Interviewer: What is the target?

Designer: An archaeal protein containing a 4'-phosphopantetheinyl transferase domain. The site is a face of largely nonpolar strands, bordered by polar and charged residues, and a 63-residue minibinder meets it with a helix and two strands. All structures are computed, and each effect comes from comparing predicted interfaces, not from measurement.

Interviewer: The target's sequence is MTIKNRGVIGVGIDIEDISRFRKMSFNKNKEFYRKIFTDNEINYCTKKINLAQHFTARFCAKEAFIKAFPKTSKNKLPNYKDIEILTINGKPLVKYHNKMYNLSISHDKDKAVAVVIIT

The starting binder is SEEEWEEKAERLRRLIRRAVRETVEAFLSEMPRERGPRLVFEVTLEVDEDGNVIDVEAEIRKA

Here is the predicted structure of the unmutated complex.
Amino acid sequence: MTIKNRGVIGVGIDIEDISRFRKMSFNKNKEFYRKIFTDNEINYCTKKINLAQHFTARFCAKEAFIKAFPKTSKNKLPNYKDIEILTINGKPLVKYHNKMYNLSISHDKDKAVAVVIIT
Amino acid sequence: SEEEWEEKAERLRRLIRRAVRETVEAFLSEMPRERGPRLVFEVTLEVDEDGNVIDVEAEIRKA
């Protein structure tokens, strides 16, 4: 039994290795990053010492959102650039087409995990 | 080694548990206050022979 009848439309989870973004550094792969991340996300992440961790977390969050997003004949899969991960009052959120969605991210030194519930 | 594999698996389990707990708590805080249902959050991982996670899926259901 799912909880779709209680307002949940979808749920998604993703897990990513931080080493992926260490190997594909922003400075040598700017066009690749610009296909995935918004300008705001790039500006935020490149100011961090642990920039690979921050990029990985956002990529992970976008993948979790895409998995959670309803798959109907009317809905195409969201494009990465249309999904923006924001931090508001210390909490991460997904912004997509002017709507906000709950998001949680956890990580350690090696991996990030993101979970999204769409209502 | 087997100990290294088990340590990696335990760390991954804790990461998943933390993210799931936080997301579910945020979801529930937006609901009308009433005695909550039992919820089951299921996570399925596909892991290759080298220990890499190649896929992960989730489902929420009422118990």

Take L15H. The binder's helical Leu15 lies against the target's Ser106, His107, Asp108, Lys111 and Val113, with a backbone hydrogen bond to Ser106. Would histidine make the binder better?

Designer: Probably not; it looks far worse, so the starting design remains the running best. No reliable bound arrangement emerges. I infer that a flat, polar ring is a poor substitute for leucine in this enclosed spot.

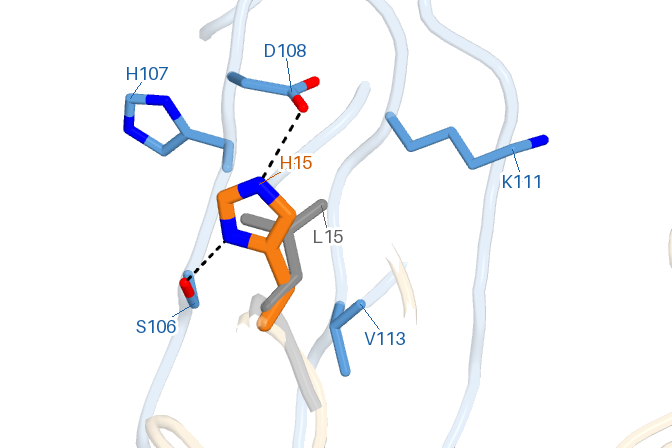
L15H beside target Ser106, His107, Asp108, Lys111 and Val113, with the old side chain gray, the new one orange and target residues blue. Dashes in these pictures mark polar contacts in a single prediction; some don't hold up in repeat predictions, and the text doesn't count them.

Interviewer: Arg18, on the same helix, rests on the target's Ser106. Would R18Q compromise the hold?

Designer: Unlikely; the predicted hold stays about the same, and the change is not kept. Glutamine also reaches Ser106, suggesting this contact needs no positive charge.

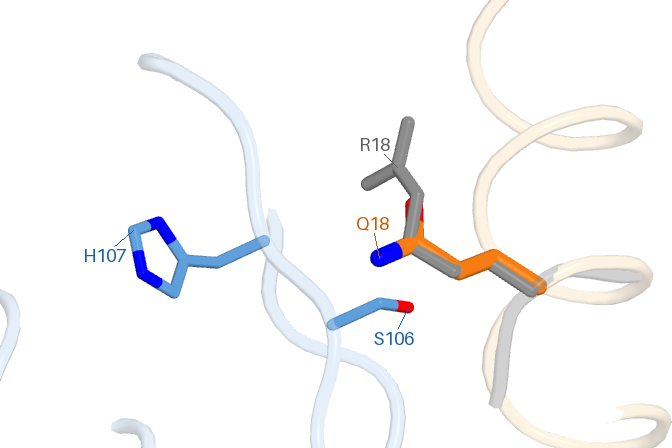
R18Q with target Ser106 and His107.

Interviewer: L15R replaces the leucine lying between the target's Ser106, Lys111 and Val113. Is it true that binding would be unaffected?

Designer: No, predicted binding drops sharply, so leucine stays. The binder finds no convincing placement. Although the target's Asp108 is close, a long, charged side chain probably cannot replace the nonpolar packing.

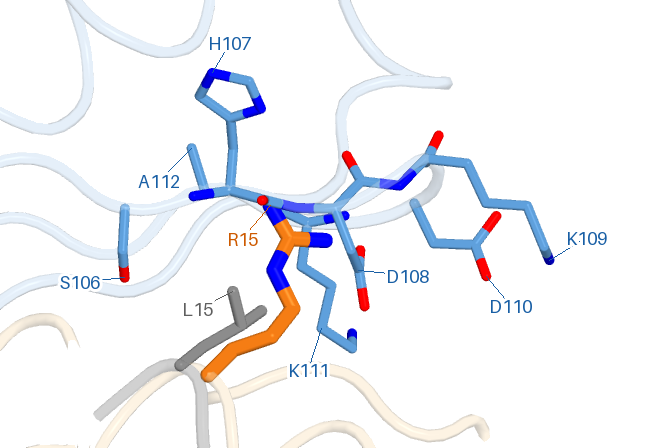
L15R laid onto the earlier pose, with target residues Ser106 through Ala112.

Interviewer: Now E22T with V56F. Helical Glu22 grazes the target's Ser104 and Ile105. Val56, on the binder's second strand, contacts target Ile13, Asp14 and Ile15 and makes a backbone hydrogen bond to Lys67. Favourable or unfavourable?

Designer: Strongly unfavourable in the prediction, and both are dropped. There is no dependable complex to inspect. Phenylalanine may crowd the space valine fits, but this trial cannot separate the two changes.

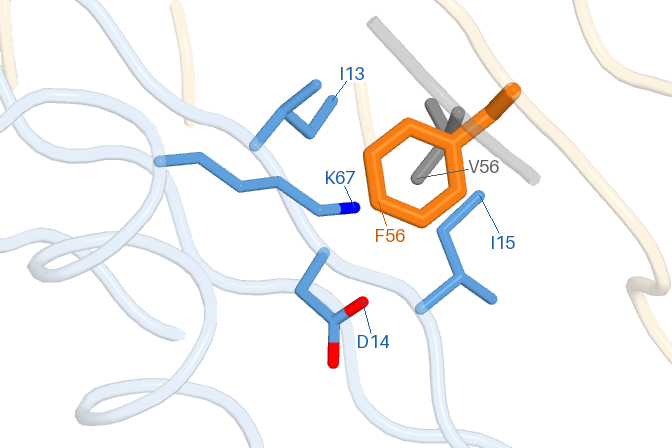
V56F laid onto the earlier pose, with target Ile13, Asp14, Ile15 and Lys67.

Interviewer: Pro37, in a binder loop, has no consistent contact with the target. What does P37E do to complex formation?

Designer: Complex formation is predicted to be strongly favoured, making this the running best. Glu37 lies against the target's Arg6 and forms a salt bridge with it. The binder's Phe27 now touches that arginine too, while Met31 and Pro32 make backbone hydrogen bonds to it. Ile60 loses target Ile117, but pairing the charges seems to secure this whole edge of the interface.

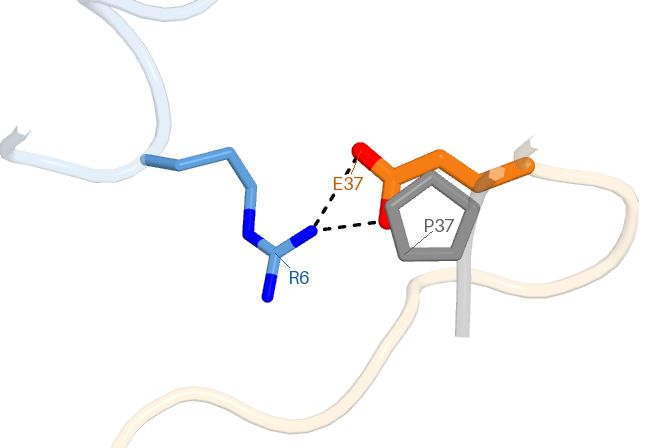
P37E with target Arg6.

Interviewer: On the helix, Ala19 sits against the target's Val115, and Glu30 only brushes Asn102. Would A19Y with E30Q make the binder better?

Designer: Probably not; it looks far worse, and neither is kept. The complex has no trustworthy predicted arrangement. I suspect tyrosine is too large where the helix approaches the target's strands, though E30Q could contribute.

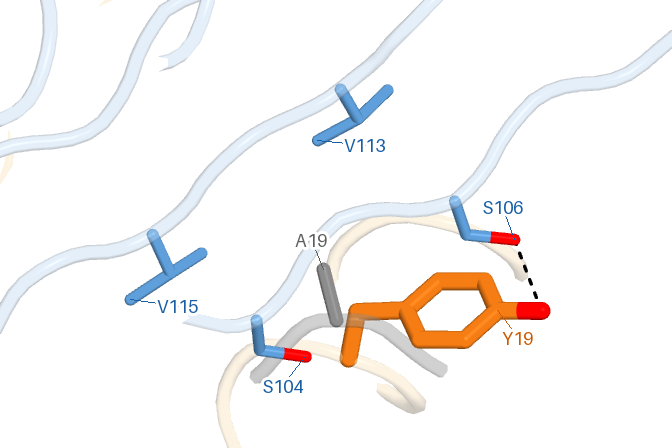
A19Y with target Ser104, Ser106, Val113 and Val115.

Interviewer: Consider A26M with K62V. Helical Ala26 scarcely reaches the target's Asn102, and Lys62, on the second strand, touches target Met1 and Arg6. Would the pair compromise the hold?

Designer: Unlikely; the hold would probably tighten, and both join the running best. Met26 settles against Asn102 and Val62 against the target's Ile3, although binder Met31 no longer packs against Arg6. The longer reach at 26 may help, as may removing a positive charge near Arg6, but their shares are unknown.

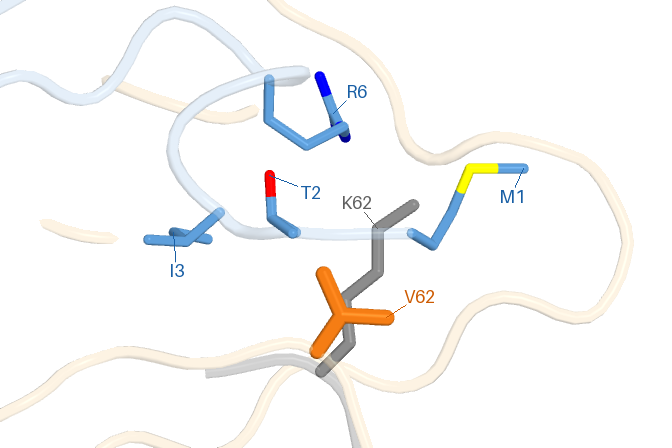
K62V with target Met1, Thr2, Ile3 and Arg6.

Interviewer: Ala63, the binder's terminal residue, makes no lasting target contact. Is it true that A63V leaves binding unaffected?

Designer: Yes, predicted binding is essentially unaffected, so alanine stays. Valine doesn't engage the target either, leaving its extra carbons nothing to cover.

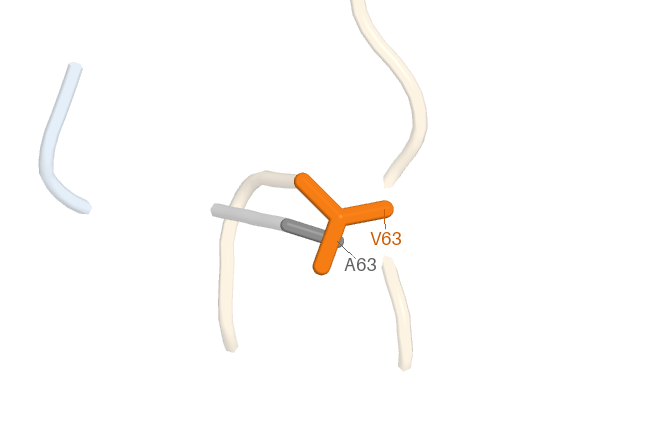
A63V, with no target residue close enough to draw.

Interviewer: And L15I, at the leucine touching target Ser106, His107, Asp108, Lys111 and Val113? Favourable or unfavourable?

Designer: Neither; it looks neutral and is not adopted here. Isoleucine keeps all those contacts and the backbone hydrogen bond, while binder Met31 regains its packing against Arg6. Set beside histidine and arginine, this suggests the spot wants an aliphatic side chain of about this size.

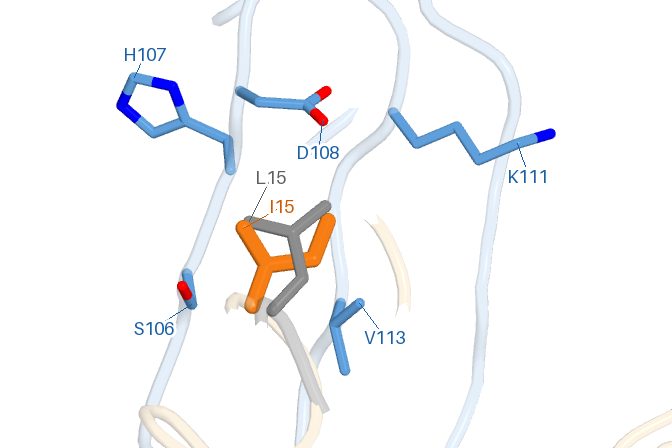
L15I with target Ser106, His107, Asp108, Lys111 and Val113.

Interviewer: Next, L15I comes with T23A, G51V and I60L. Leu15 has the contacts just described. Helical Thr23 hydrogen-bonds to the target's Ser104 and the Val115 backbone, and touches Val115, Val116 and Ile117. Gly51, in a loop, has no regular partner, and Ile60, on the second strand, meets target Ile3 and Val11. What happens to complex formation?

Designer: It is predicted to be favoured, and all four enter the running best. Ala23 gives up threonine's hydrogen bonds but still touches Val115 and Ile117, while binder Glu22 now hydrogen-bonds to Ser104. Val51 makes a backbone hydrogen bond to Lys111, nearby Val53 reaches the target's Ile15, and Leu60 trades Val11 for Ile117. The binder's Ile15 keeps its hydrogen bond to Ser106 but no longer packs there. Since L15I alone looks neutral, the gain probably involves the others, though none can be singled out.

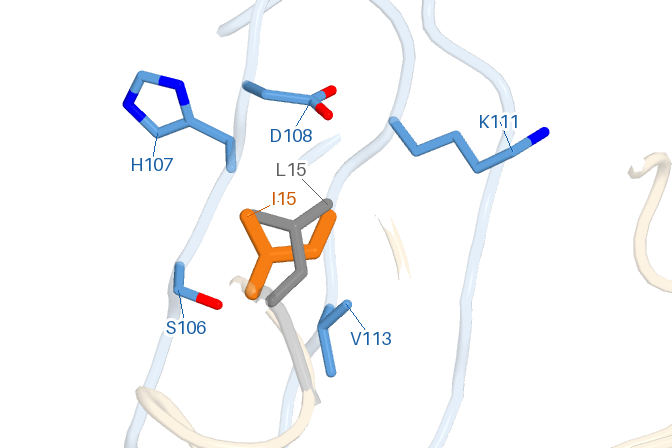
L15I, one of this trial's changes, with target Ser106, His107, Asp108, Lys111 and Val113.

Interviewer: Take E22N, L45I, V56D and A58L. Glu22 hydrogen-bonds to the target's Ser104, and Leu45, on the first strand, skims target Ile15. On the second strand, Val56 covers target Ile13, Asp14 and Ile15, and Ala58 touches Ile13. Would these make the binder better?

Designer: Probably not; it looks worse, and the set is discarded. Asn22 keeps the hydrogen bond, Ile45 packs against target Ile15, and Leu58 extends to Val11 and Gly12. Asp56 gains a salt bridge with Lys67, but loses valine's packing and sits near the like-charged Asp14. That exchange may be the cost, although binder Phe27 and Met31 also lose interactions with Arg6.

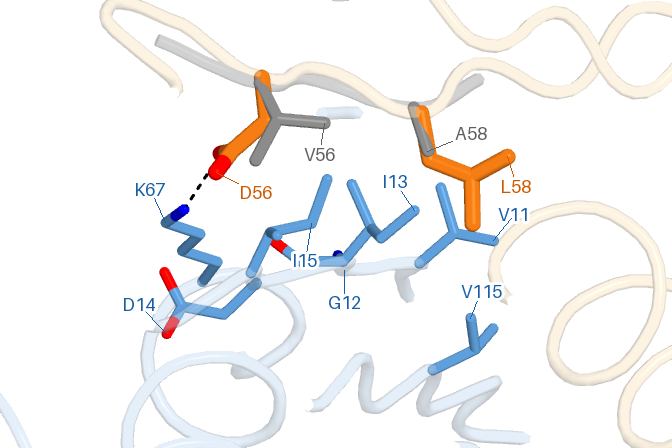
V56D and A58L with target Val11 through Ile15, Lys67 and Val115.

Interviewer: Now R11K, R18Y, A23K and E34F. Helical Arg11 forms salt bridges with the target's Asp108 and Asp110, close to Lys109. Arg18 rests on Ser106, Ala23 on Val115 and Ile117, and loop residue Glu34 is at the fringe of Met1 and Arg6. Would these compromise the hold?

Designer: Yes, probably severely, so none is carried forward. No credible bound arrangement results. A lysine forced against nonpolar Val115 and Ile117 is a plausible cause, but the other changes may matter too.

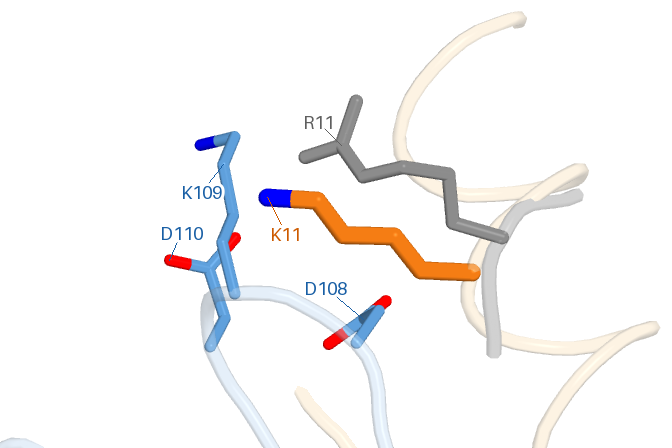
R11K laid onto the earlier pose, with target Asp108, Lys109 and Asp110.

Interviewer: Helical Leu12 touches the target's Ile15, while Ala19 now touches Val113 and makes a backbone hydrogen bond to Ser104. Is it true that L12F with A19G leaves binding unaffected?

Designer: No, binding is expected to drop, and the running best stands. Phe12 keeps target Ile15 and adds Lys111, but binder Val51 loses its hydrogen bond to that lysine. Gly19 retains the Ser104 bond while losing Val113. Glycine also tends to destabilise helices, so either change could be responsible.

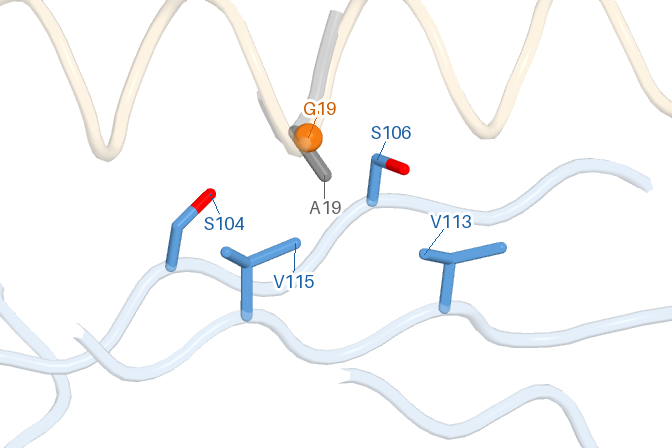
A19G with target Ser104, Ser106, Val113 and Val115.

Interviewer: The binder's Ile15 lies against target His107, Asp108, Lys111 and Val113, and its Leu60 against Ile3 and Ile117. Is I15W with L60W favourable or unfavourable?

Designer: Predicted to be very unfavourable, so both are left out. Trp15 loses Val113 and the backbone bond to Ser106, and Trp60 shifts to target Asn5, Val8 and Val11. Binder Arg11 loses both salt bridges. One or both bulky rings seem to push the binder out of position.

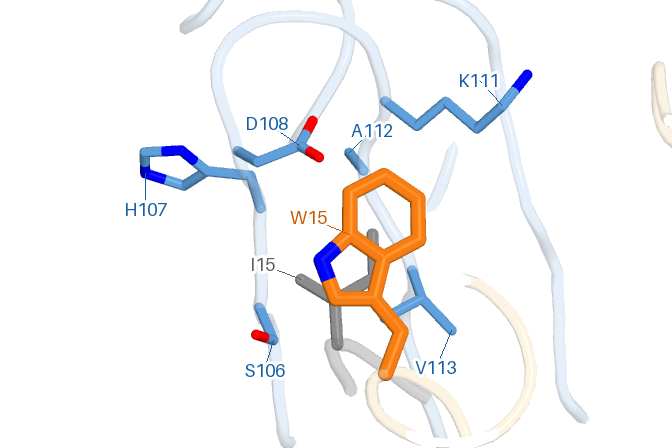
I15W with target Ser106, His107, Asp108, Lys111, Ala112 and Val113.

Interviewer: L12D with I15V alters the leucine touching the target's Ile15 and the isoleucine lying against His107, Asp108, Lys111 and Val113. How does complex formation fare?

Designer: It is predicted to be disfavoured, and neither is retained. Asp12 forms a salt bridge with Lys111 but abandons target Ile15. The smaller Val15 touches Ser106, His107 and Val113, losing Asp108 and Lys111. Binder Arg11 also loses its bridge to Asp108, and Val51 its bond to Lys111. The new charge pair apparently cannot repay those losses.

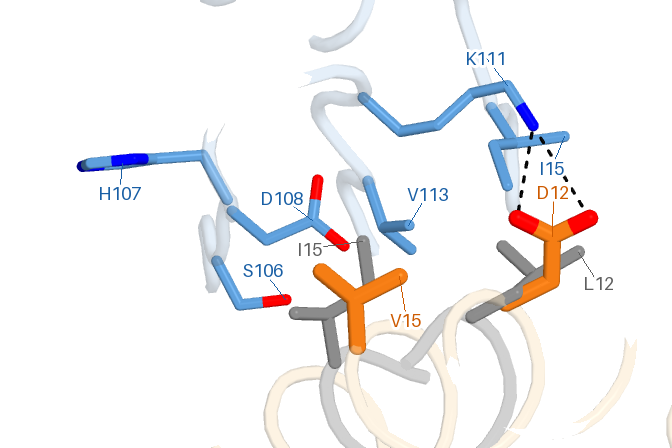
I15V and L12D with target Ile15, Ser106, His107, Asp108, Lys111 and Val113.

Interviewer: Helical Val24 hardly touches the target's Ile117. Loop residue Met31 lies against Arg6 and makes a backbone hydrogen bond to it. Would V24L with M31E make the binder better?

Designer: Probably not; it looks unchanged, and the running best stays. Leu24 remains marginal. Glu31 keeps the backbone bond but loses the packing and forms no salt bridge, perhaps because Glu37 already partners Arg6.

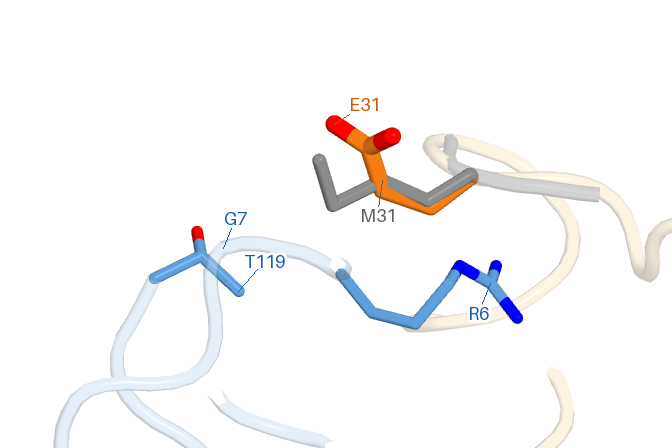
M31E with target Arg6, Gly7 and Thr119.

Interviewer: Which design is best overall?

Designer: The one carrying L15I, T23A, A26M, P37E, G51V, I60L and K62V. It is predicted to bind far better than the start, with a confidently modelled interface. Its sequence is SEEEWEEKAERLRRIIRRAVREAVEMFLSEMPRERGERLVFEVTLEVDEDVNVIDVEAELRVA

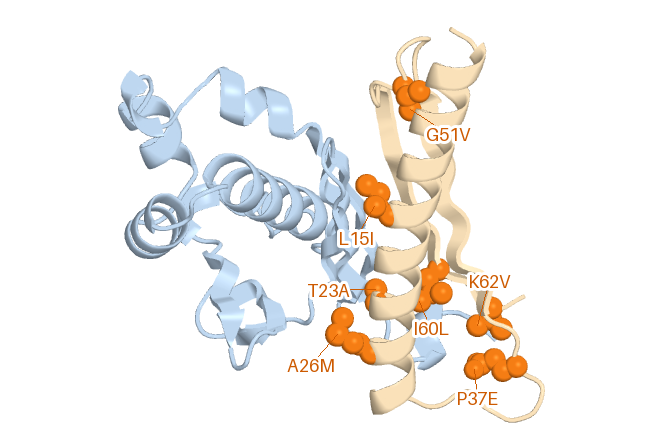
The final complex, with the target pale blue, the binder pale orange and side chains that differ from the start as orange spheres.

Interviewer: What does this target want from a binder?

Designer: The predictions favor a close nonpolar fit with charge pairs at its edges. The clearest gain is glutamate at binder position 37, facing target Arg6. At the other edge, Arg11 pairs with target Asp108 and Asp110. Between them, position 15 suits leucine or isoleucine, while histidine and arginine fare badly.

Evidence from combined changes is less certain. It favors alanine at 19 and 23, methionine at 26, and aliphatic residues at 12, 51, 56, 60 and 62, with the untested Phe27 and Phe41 covering the target's strands. Positions 18 and 63 tolerate the modest swaps tried alone. Avoid large rings where the fit is close, trimming side chains that already pack, and trading nonpolar contact for a salt bridge.